Designing a minibinder against the chaperone modulatory protein CbpM

The surface that the binder covers on CbpM, a chaperone modulatory protein from Burkholderiales, runs from the end of one helix, through a short loop and along the next helix. It is largely a stripe of leucines and valines, with charged residues at its edges. The binder, 91 residues long, lays its first two helices along this stripe.

Target sequence: MAFSNPPSSVRRHFTVEAELLDRDALDIESLAHTCSVSAEWVVERVESGLLGAESEGGGRAAWRFTSTQVVRARRIARLERDMDANPELAALVSDLVEEVQALRRQLHGS

Starting binder sequence: SSLEELIEMIFALLKEFINLAFDPDNEYLYEYIKSRLKDFKEELKSQLVEWAKDKEDDDEEDVDEFMMALDAMFDDLFDLFESVREKKKKN

This is the structural model for those sequences.
Amino acid sequence: MAFSNPPSSVRRHFTVEAELLDRDALDIESLAHTCSVSAEWVVERVESGLLGAESEGGGRAAWRFTSTQVVRARRIARLERDMDANPELAALVSDLVEEVQALRRQLHGS
Amino acid sequence: SSLEELIEMIFALLKEFINLAFDPDNEYLYEYIKSRLKDFKEELKSQLVEWAKDKEDDDEEDVDEFMMALDAMFDDLFDLFESVREKKKKN
């Protein structure tokens, strides 16, 4: 019984984000620890839209962060700490980094 | 200073983004990158000016000089972008 994969190419294309969530997702406290920031820092940036979070209802306690969202959060935290960027500028720089990386991956097949 | 370091990093990223338009067979990619550069310019100018206002207390003349320098840096960036496209067309 392999209902998890048929049709695998189409299913894989539409469900990638759900699969990324299943075992590497962090909760708020784990993300805050990884970024060396407070849980409040995380909440403020998710509520202002600078960080994304996966949620299926249940408020901030149900927020989970995929590996992509963790990398972004770490970058924002470093820009704020190391370069004195305000949160919105740090997020905008992170948008640029992510767009460059996504396009490079698309062009080079990696 | 942290402002100078941040600006240097931003423009290095923008130049990297421009170099990705190096695919000579993809005119859609050129137009996409051009459009995104314009969007990034507007958003970055706004956020950098707000950041500079927060760090440069009560000196409106220093902020105005920063804005003019930033505009010149973006003008140079778009000149570079067109130069990259012309080189690709000559190949």

All structures and outcomes here are computed, and no affinity has been measured. Each design makes a few changes to the binder and is compared with the incumbent, the best design so far.

Design 1. What happens with glutamate in place of Leu6 and aspartate in place of Glu16, both on the binder's first helix? Prediction: computed binding goes down sharply. In the starting design, Leu6 rests against the target's Met83, Ala85 and Leu89, while Glu16 touches the target's Val100 and forms a salt bridge with its Arg104. The variant has no reliable pose to inspect. A charge in a greasy patch is probably costly, and the shorter aspartate may struggle to reach the arginine.

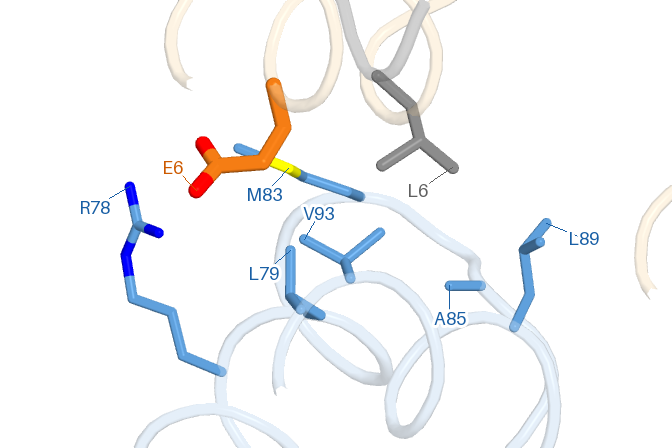
Glutamate in place of Leu6 near the target's Met83, Ala85 and Leu89, with the old side chain gray, the new one orange and target residues blue. In every panel, a dashed line is a polar contact in that particular model; the description keeps to bonds found in a majority of the models.

Design 2. How does the binder fare with leucine in place of Ser2, at the start of its first helix, and lysine in place of Arg36, on its second? Prediction: it ranks higher. Leucine meets the target's Met83 as serine did, but offers more nonpolar surface, a plausible source of the gain. Lys36 does not hold arginine's salt bridge to the target's Glu99 in this model, and the binder's Met9 and Leu13 also lose contacts. Neither change is tested alone, and both carry forward in the new incumbent.

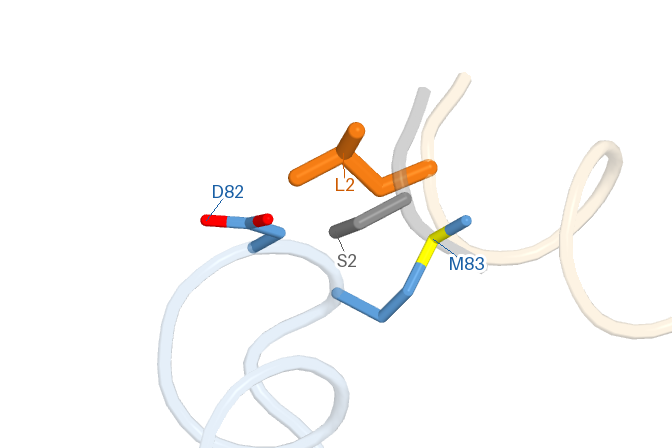
Leucine in place of Ser2 beside the target's Asp82 and Met83, with the old binder laid onto the new pose.

Design 3. What about proline in place of Glu5 and serine in place of Ile10, both in the first helix? Prediction: the calculation strongly disfavors the pair. Ile10 sits against the target's Val93, whereas the small, polar serine only grazes that residue and the target's Leu96. Pro5 makes fuller contact with the target's Met83 than glutamate does, but the binder's Leu2 loses its contact there. Weaker nonpolar packing may be responsible, as may proline's tendency to disturb a helix.

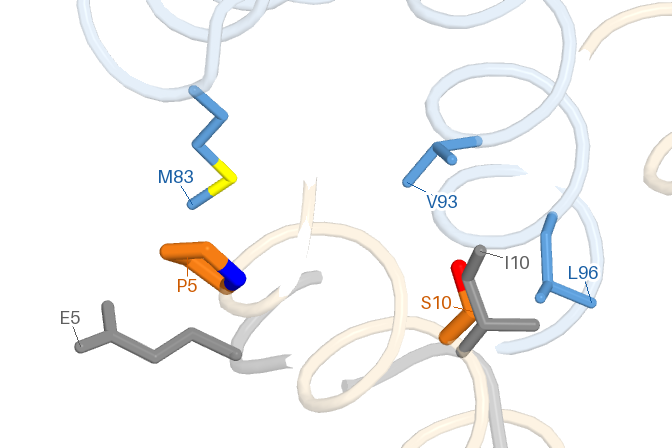
Serine in place of Ile10 and proline in place of Glu5, with the target's Met83, Val93 and Leu96.

Design 4. Suppose the binder has tyrosine in place of Phe17 on the first helix, with asparagine in place of Gln47 and glutamine in place of Glu50 on the second: what follows? Prediction: this design ranks lower. Tyr17 keeps phenylalanine's contacts with the target's Glu99 and Leu103 and adds its Val100. The shorter Asn47 retains the target's Leu89 but loses its Glu88, and Gln50 gives up a faint touch on the target's Asn86. These small gains and losses do not clearly explain the drop.

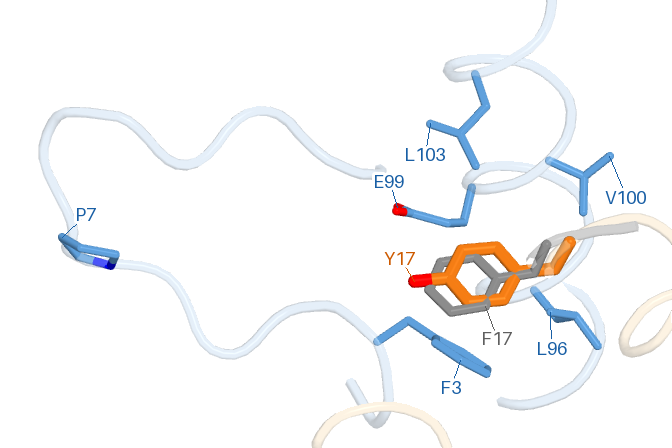
Tyrosine in place of Phe17, with target residues including Leu96, Glu99, Val100 and Leu103.

Design 5. What comes of phenylalanine in place of Leu20, late in the first helix, with lysine in place of Gln47 and valine in place of Leu48 on the second? Prediction: computed affinity decreases steeply. In the incumbent, Leu20 nestles against the target's Leu103, Arg104 and Leu107, and both Gln47 and Leu48 meet the target's Leu89. The variant cannot be placed with confidence. A rigid ring may fit poorly where leucine sits, and valine is both shorter and less comfortable in a helix.

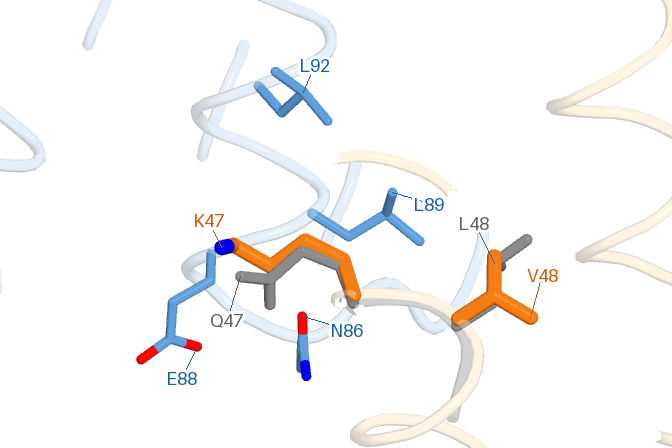
Lysine in place of Gln47 and valine in place of Leu48, near the target's Asn86, Glu88, Leu89 and Leu92.

Design 6. What is the effect of lysine in place of Glu5 on the first helix and glutamine in place of Glu50 on the second? Prediction: the pair is expected to hurt badly. Glu5 only brushes the target's Met83, and Glu50 its Asn86, so the old contacts do not explain why the variant has no dependable pose. One possibility lies within the binder: a negative charge near the start of a helix tends to stabilize it, and lysine reverses that charge.

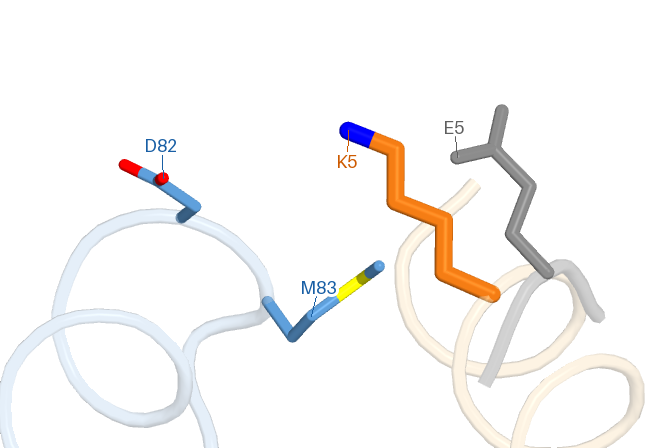
Lysine in place of Glu5 near the target's Asp82 and Met83, with the variant laid onto the earlier design's pose.

Design 7. Now take valine in place of Leu2 on the first helix, with tyrosine in place of Leu44 and glutamine in place of Glu50 on the second: where does that rank? Prediction: far below the incumbent. Val2 still meets the target's Met83, and Gln50 has no lasting contact. Leu44 rests on the target's Leu92, while tyrosine also reaches its Leu89, Val93 and Leu96 and hydrogen bonds to the Leu92 backbone. However, the binder's Phe40 loses its hold on Leu92. The ring may crowd its neighbors, and more contacts need not mean a better fit.

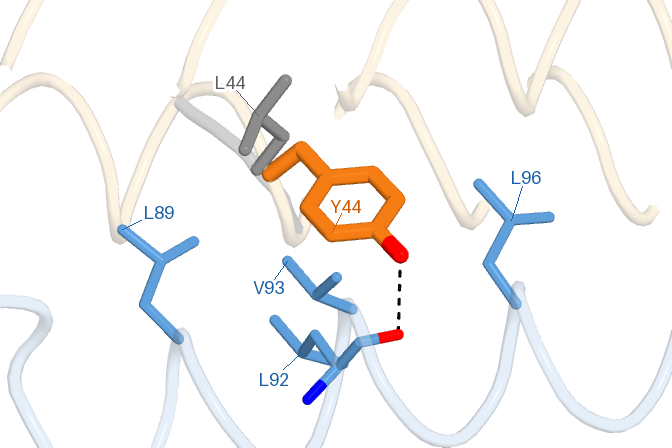
Tyrosine in place of Leu44 among the target's Leu89, Leu92, Val93 and Leu96.

Design 8. How do leucine in place of Phe40 and isoleucine in place of Lys55, both on the second helix, affect the design? Prediction: computed binding falls a long way. The incumbent's Phe40 covers the target's Leu92 and Leu96, and its Lys55 forms a salt bridge with Asp84 in the target's loop. No trustworthy pose emerges for the variant. Leucine offers less surface than the ring, and isoleucine cannot pair with a charge, so either loss could matter.

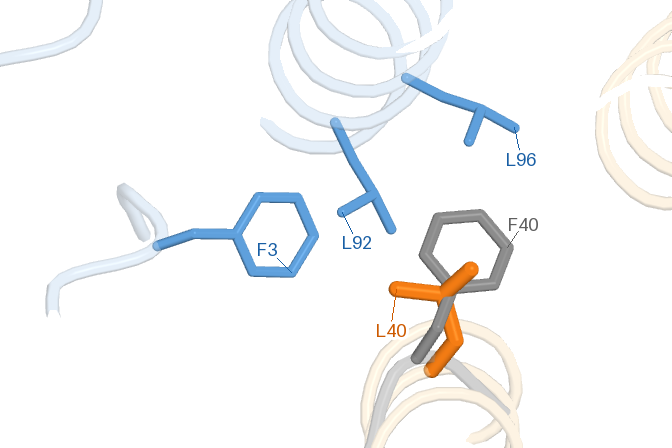
Leucine in place of Phe40, with the target's Phe3, Leu92 and Leu96.

Design 9. What if the first helix has threonine in place of Glu5, and the second has lysine in place of Tyr32 and glycine in place of Leu44? Prediction: the design is heavily disfavored by the calculation. Its pose is uncertain. In this incumbent, Glu5 hardly reaches the target and Tyr32 has no persistent contact, which leaves Leu44 as the likeliest suspect. Glycine removes the side chain that covers the target's Leu92 and also tends to loosen a helix.

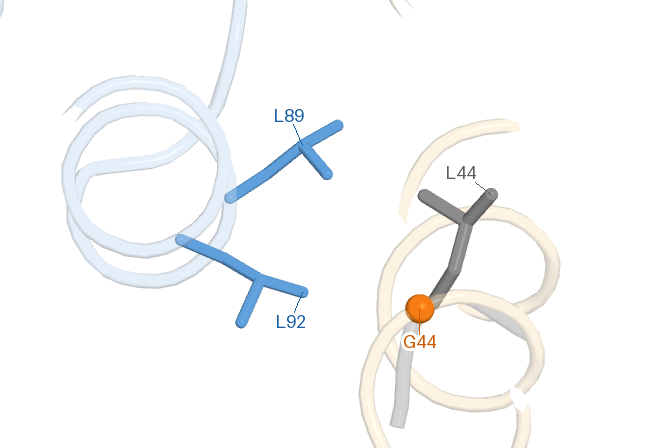
Glycine in place of Leu44, near the target's Leu89 and Leu92.

Design 10. Consider glutamine in place of Leu13 on the first helix, with arginine in place of Leu44 and glutamate in place of Lys55 on the second: what results? Prediction: a large decrease in computed affinity. Leu13 lies on the target's Leu96 and Val100, and Leu44 on its Leu92, so polar groups now replace leucines facing the nonpolar stripe. Glu55 would put a like charge near the target's Asp84, lysine's salt-bridge partner. With no credible pose, these explanations remain inferences.

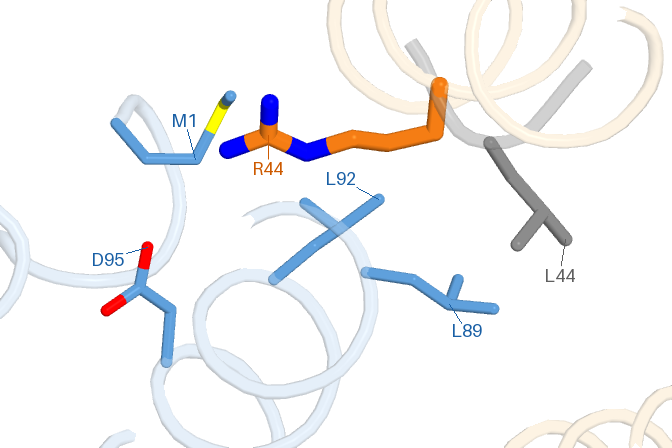
Arginine in place of Leu44 near the target's Leu89, Leu92 and Asp95, with the variant laid onto the earlier design's pose.

Design 11. What do we get from tyrosine in place of Phe17 on the first helix, valine in place of Pro24 in the loop after it, and phenylalanine in place of Trp51 on the second helix? Prediction: computed binding goes up. Tyr17 keeps the target's Glu99 and Leu103, adds its Val100, and hydrogen bonds to Glu99. Val24 reaches the target's Leu107, where proline has no steady partner. Phe51 gives up tryptophan's hydrogen bond to the backbone of the target's Asp84 and its contact with Asn86, but rests against Asp84, Ala85 and Leu89. Tyr17 also appears in the lower-ranked design 4, so the credit stays with the combination. All three changes carry forward in the new incumbent.

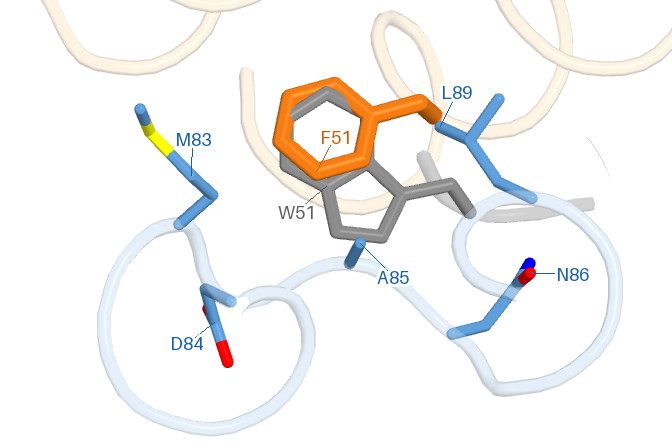
Phenylalanine in place of Trp51, beside the target's Met83, Asp84, Ala85, Asn86 and Leu89.

Design 12. How does this incumbent respond to lysine in place of Glu5 on the first helix, with valine in place of Phe40 and alanine in place of Glu43 on the second? Prediction: the variant ranks much lower. Phe40 spans the target's Leu92, Asp95, Leu96 and Glu99, and Glu43 leans on Leu92, but their smaller replacements only skim the surface. Lys5 loses glutamate's contact with the target's Met83. The binder shifts, gaining some contacts while its Leu29 and Ile33 leave the target's Leu103. Lost bulk at the center may unsettle the whole interface.

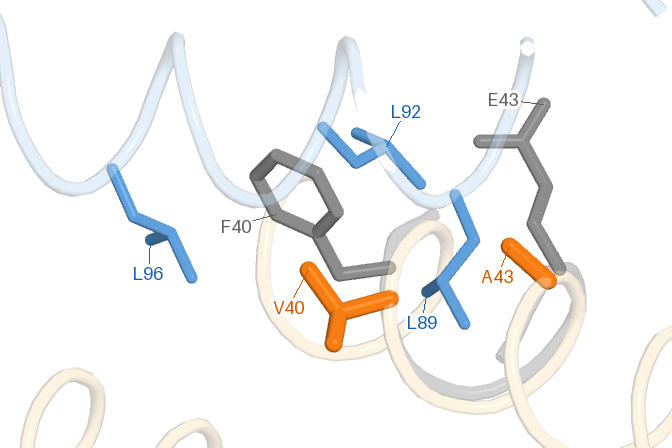
Valine in place of Phe40 and alanine in place of Glu43 near the target's Leu89, Leu92 and Leu96, with the old binder laid onto the new pose.

Design 13. What about isoleucine in place of Leu6 and methionine in place of Leu20 on the first helix, with tyrosine in place of Gln47 on the second? Prediction: together they are expected to hurt considerably. Leu6 and Gln47 both touch the target's Leu89, and Leu20 meets its Leu103 and Arg104. The variant finds no convincing pose. Both leucine replacements remain nonpolar, so their shape may matter, or the bulky tyrosine may not fit.

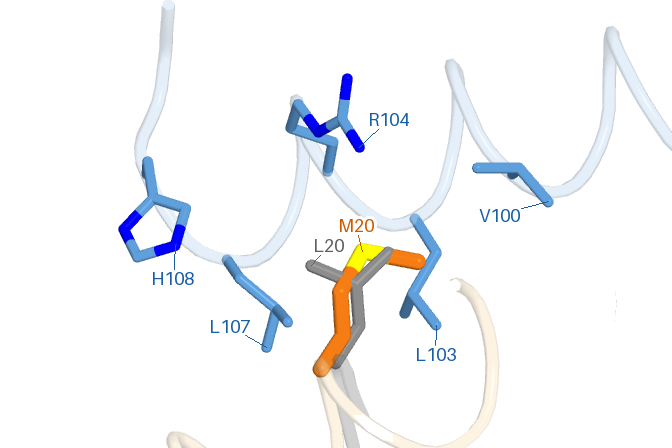
Methionine in place of Leu20, with the target's Val100, Leu103, Arg104, Leu107 and His108.

Design 14. What happens with methionine in place of Leu3 on the first helix and glutamine in place of Glu50 on the second? Prediction: the ranking hardly moves, and the incumbent stays. Neither position keeps a contact with the target, before or after. This suggests that Gln50 is not the main problem in designs 4, 6 and 7, and turns suspicion toward Lys5 in design 6, although those designs have a different parent.

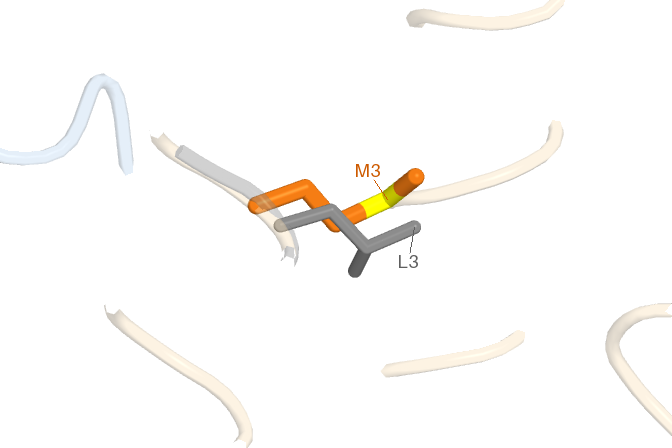
Methionine in place of Leu3, with no target residue close enough to be drawn.

Design 15. How do tyrosine in place of Met9 on the first helix and asparagine in place of Gln47 on the second compare? Prediction: computed affinity is about the same, so neither is kept. Met9 touches the target's Leu79, whereas tyrosine touches its Val93. Asn47 keeps the target's Leu92 but loses its Leu89, and the binder's Glu5 slips off the target's Met83. These contacts may be dispensable, or the gain may offset the losses.

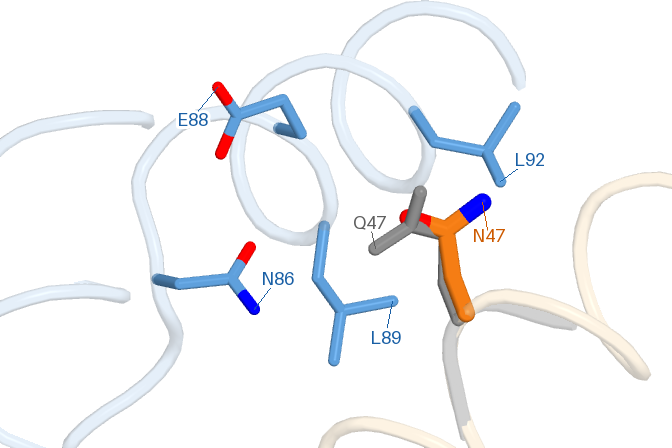
Asparagine in place of Gln47, near the target's Asn86, Glu88, Leu89 and Leu92.

Design 16. What results from methionine in place of Leu3 on the first helix together with asparagine in place of Gln47 on the second? Prediction: the calculation has no real preference, and the incumbent remains. Position 3 again has no steady target contact, and Asn47 again holds the target's Leu92 while releasing its Leu89. Glutamine's extra reach therefore seems to add little in this background.

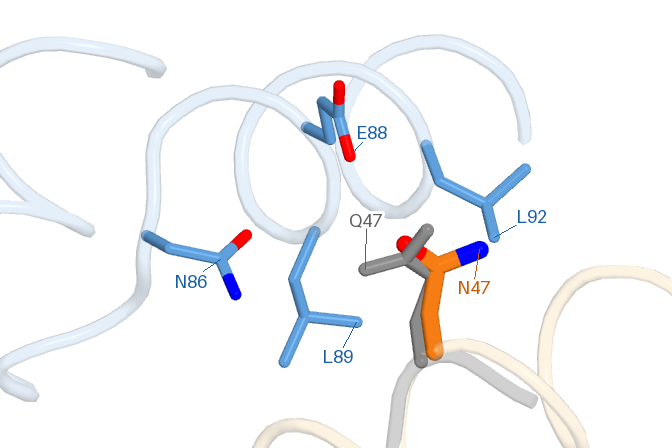
Asparagine in place of Gln47, with the target's Asn86, Glu88, Leu89 and Leu92 drawn around it.

The best design overall is design 11, which ranks far higher than the start and has a confidently predicted interface. It carries leucine in place of Ser2, tyrosine in place of Phe17, valine in place of Pro24, lysine in place of Arg36 and phenylalanine in place of Trp51. In this model, Lys36 does form a salt bridge with the target's Glu99.

Final binder sequence: SLLEELIEMIFALLKEYINLAFDVDNEYLYEYIKSKLKDFKEELKSQLVEFAKDKEDDDEEDVDEFMMALDAMFDDLFDLFESVREKKKKN

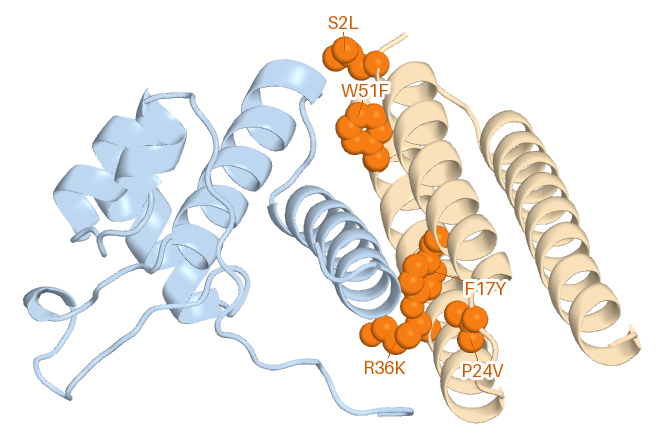
The whole final complex, with the target pale blue, the binder pale orange and the side chains that differ from the start as orange spheres.

What, then, does this target want from a binder? The predictions favor continuous nonpolar cover of its stripe, though changes made in groups leave each position's share uncertain. The binder's Leu6, Ile10, Leu13 and Leu20 follow the target from Leu89 to Leu103. Alongside them, the large ring of Phe40 covers the target's Leu92 and Leu96, with Leu44 and Leu48 on its Leu92 and Leu89. At the ends, the favored design sets nonpolar side chains against the target's Met83 (Leu2), loop (Phe51) and Leu107 (Val24).

At the edges, the predictions favor matched polar partners: the binder's Glu16 for the target's Arg104, Lys55 for its Asp84, and Tyr17, Tyr32 and Lys36 for its Glu99. Binder positions 3, 9 and 50, and asparagine at 47, appear to allow some freedom. The designs that the calculation disfavors suggest what to avoid: charged or polar groups in place of the nonpolar residues on the stripe, a smaller side chain at 40, removal of the charge pairs at 16 and 55, and replacement of Glu5 or of the leucines at 6, 20 and 44.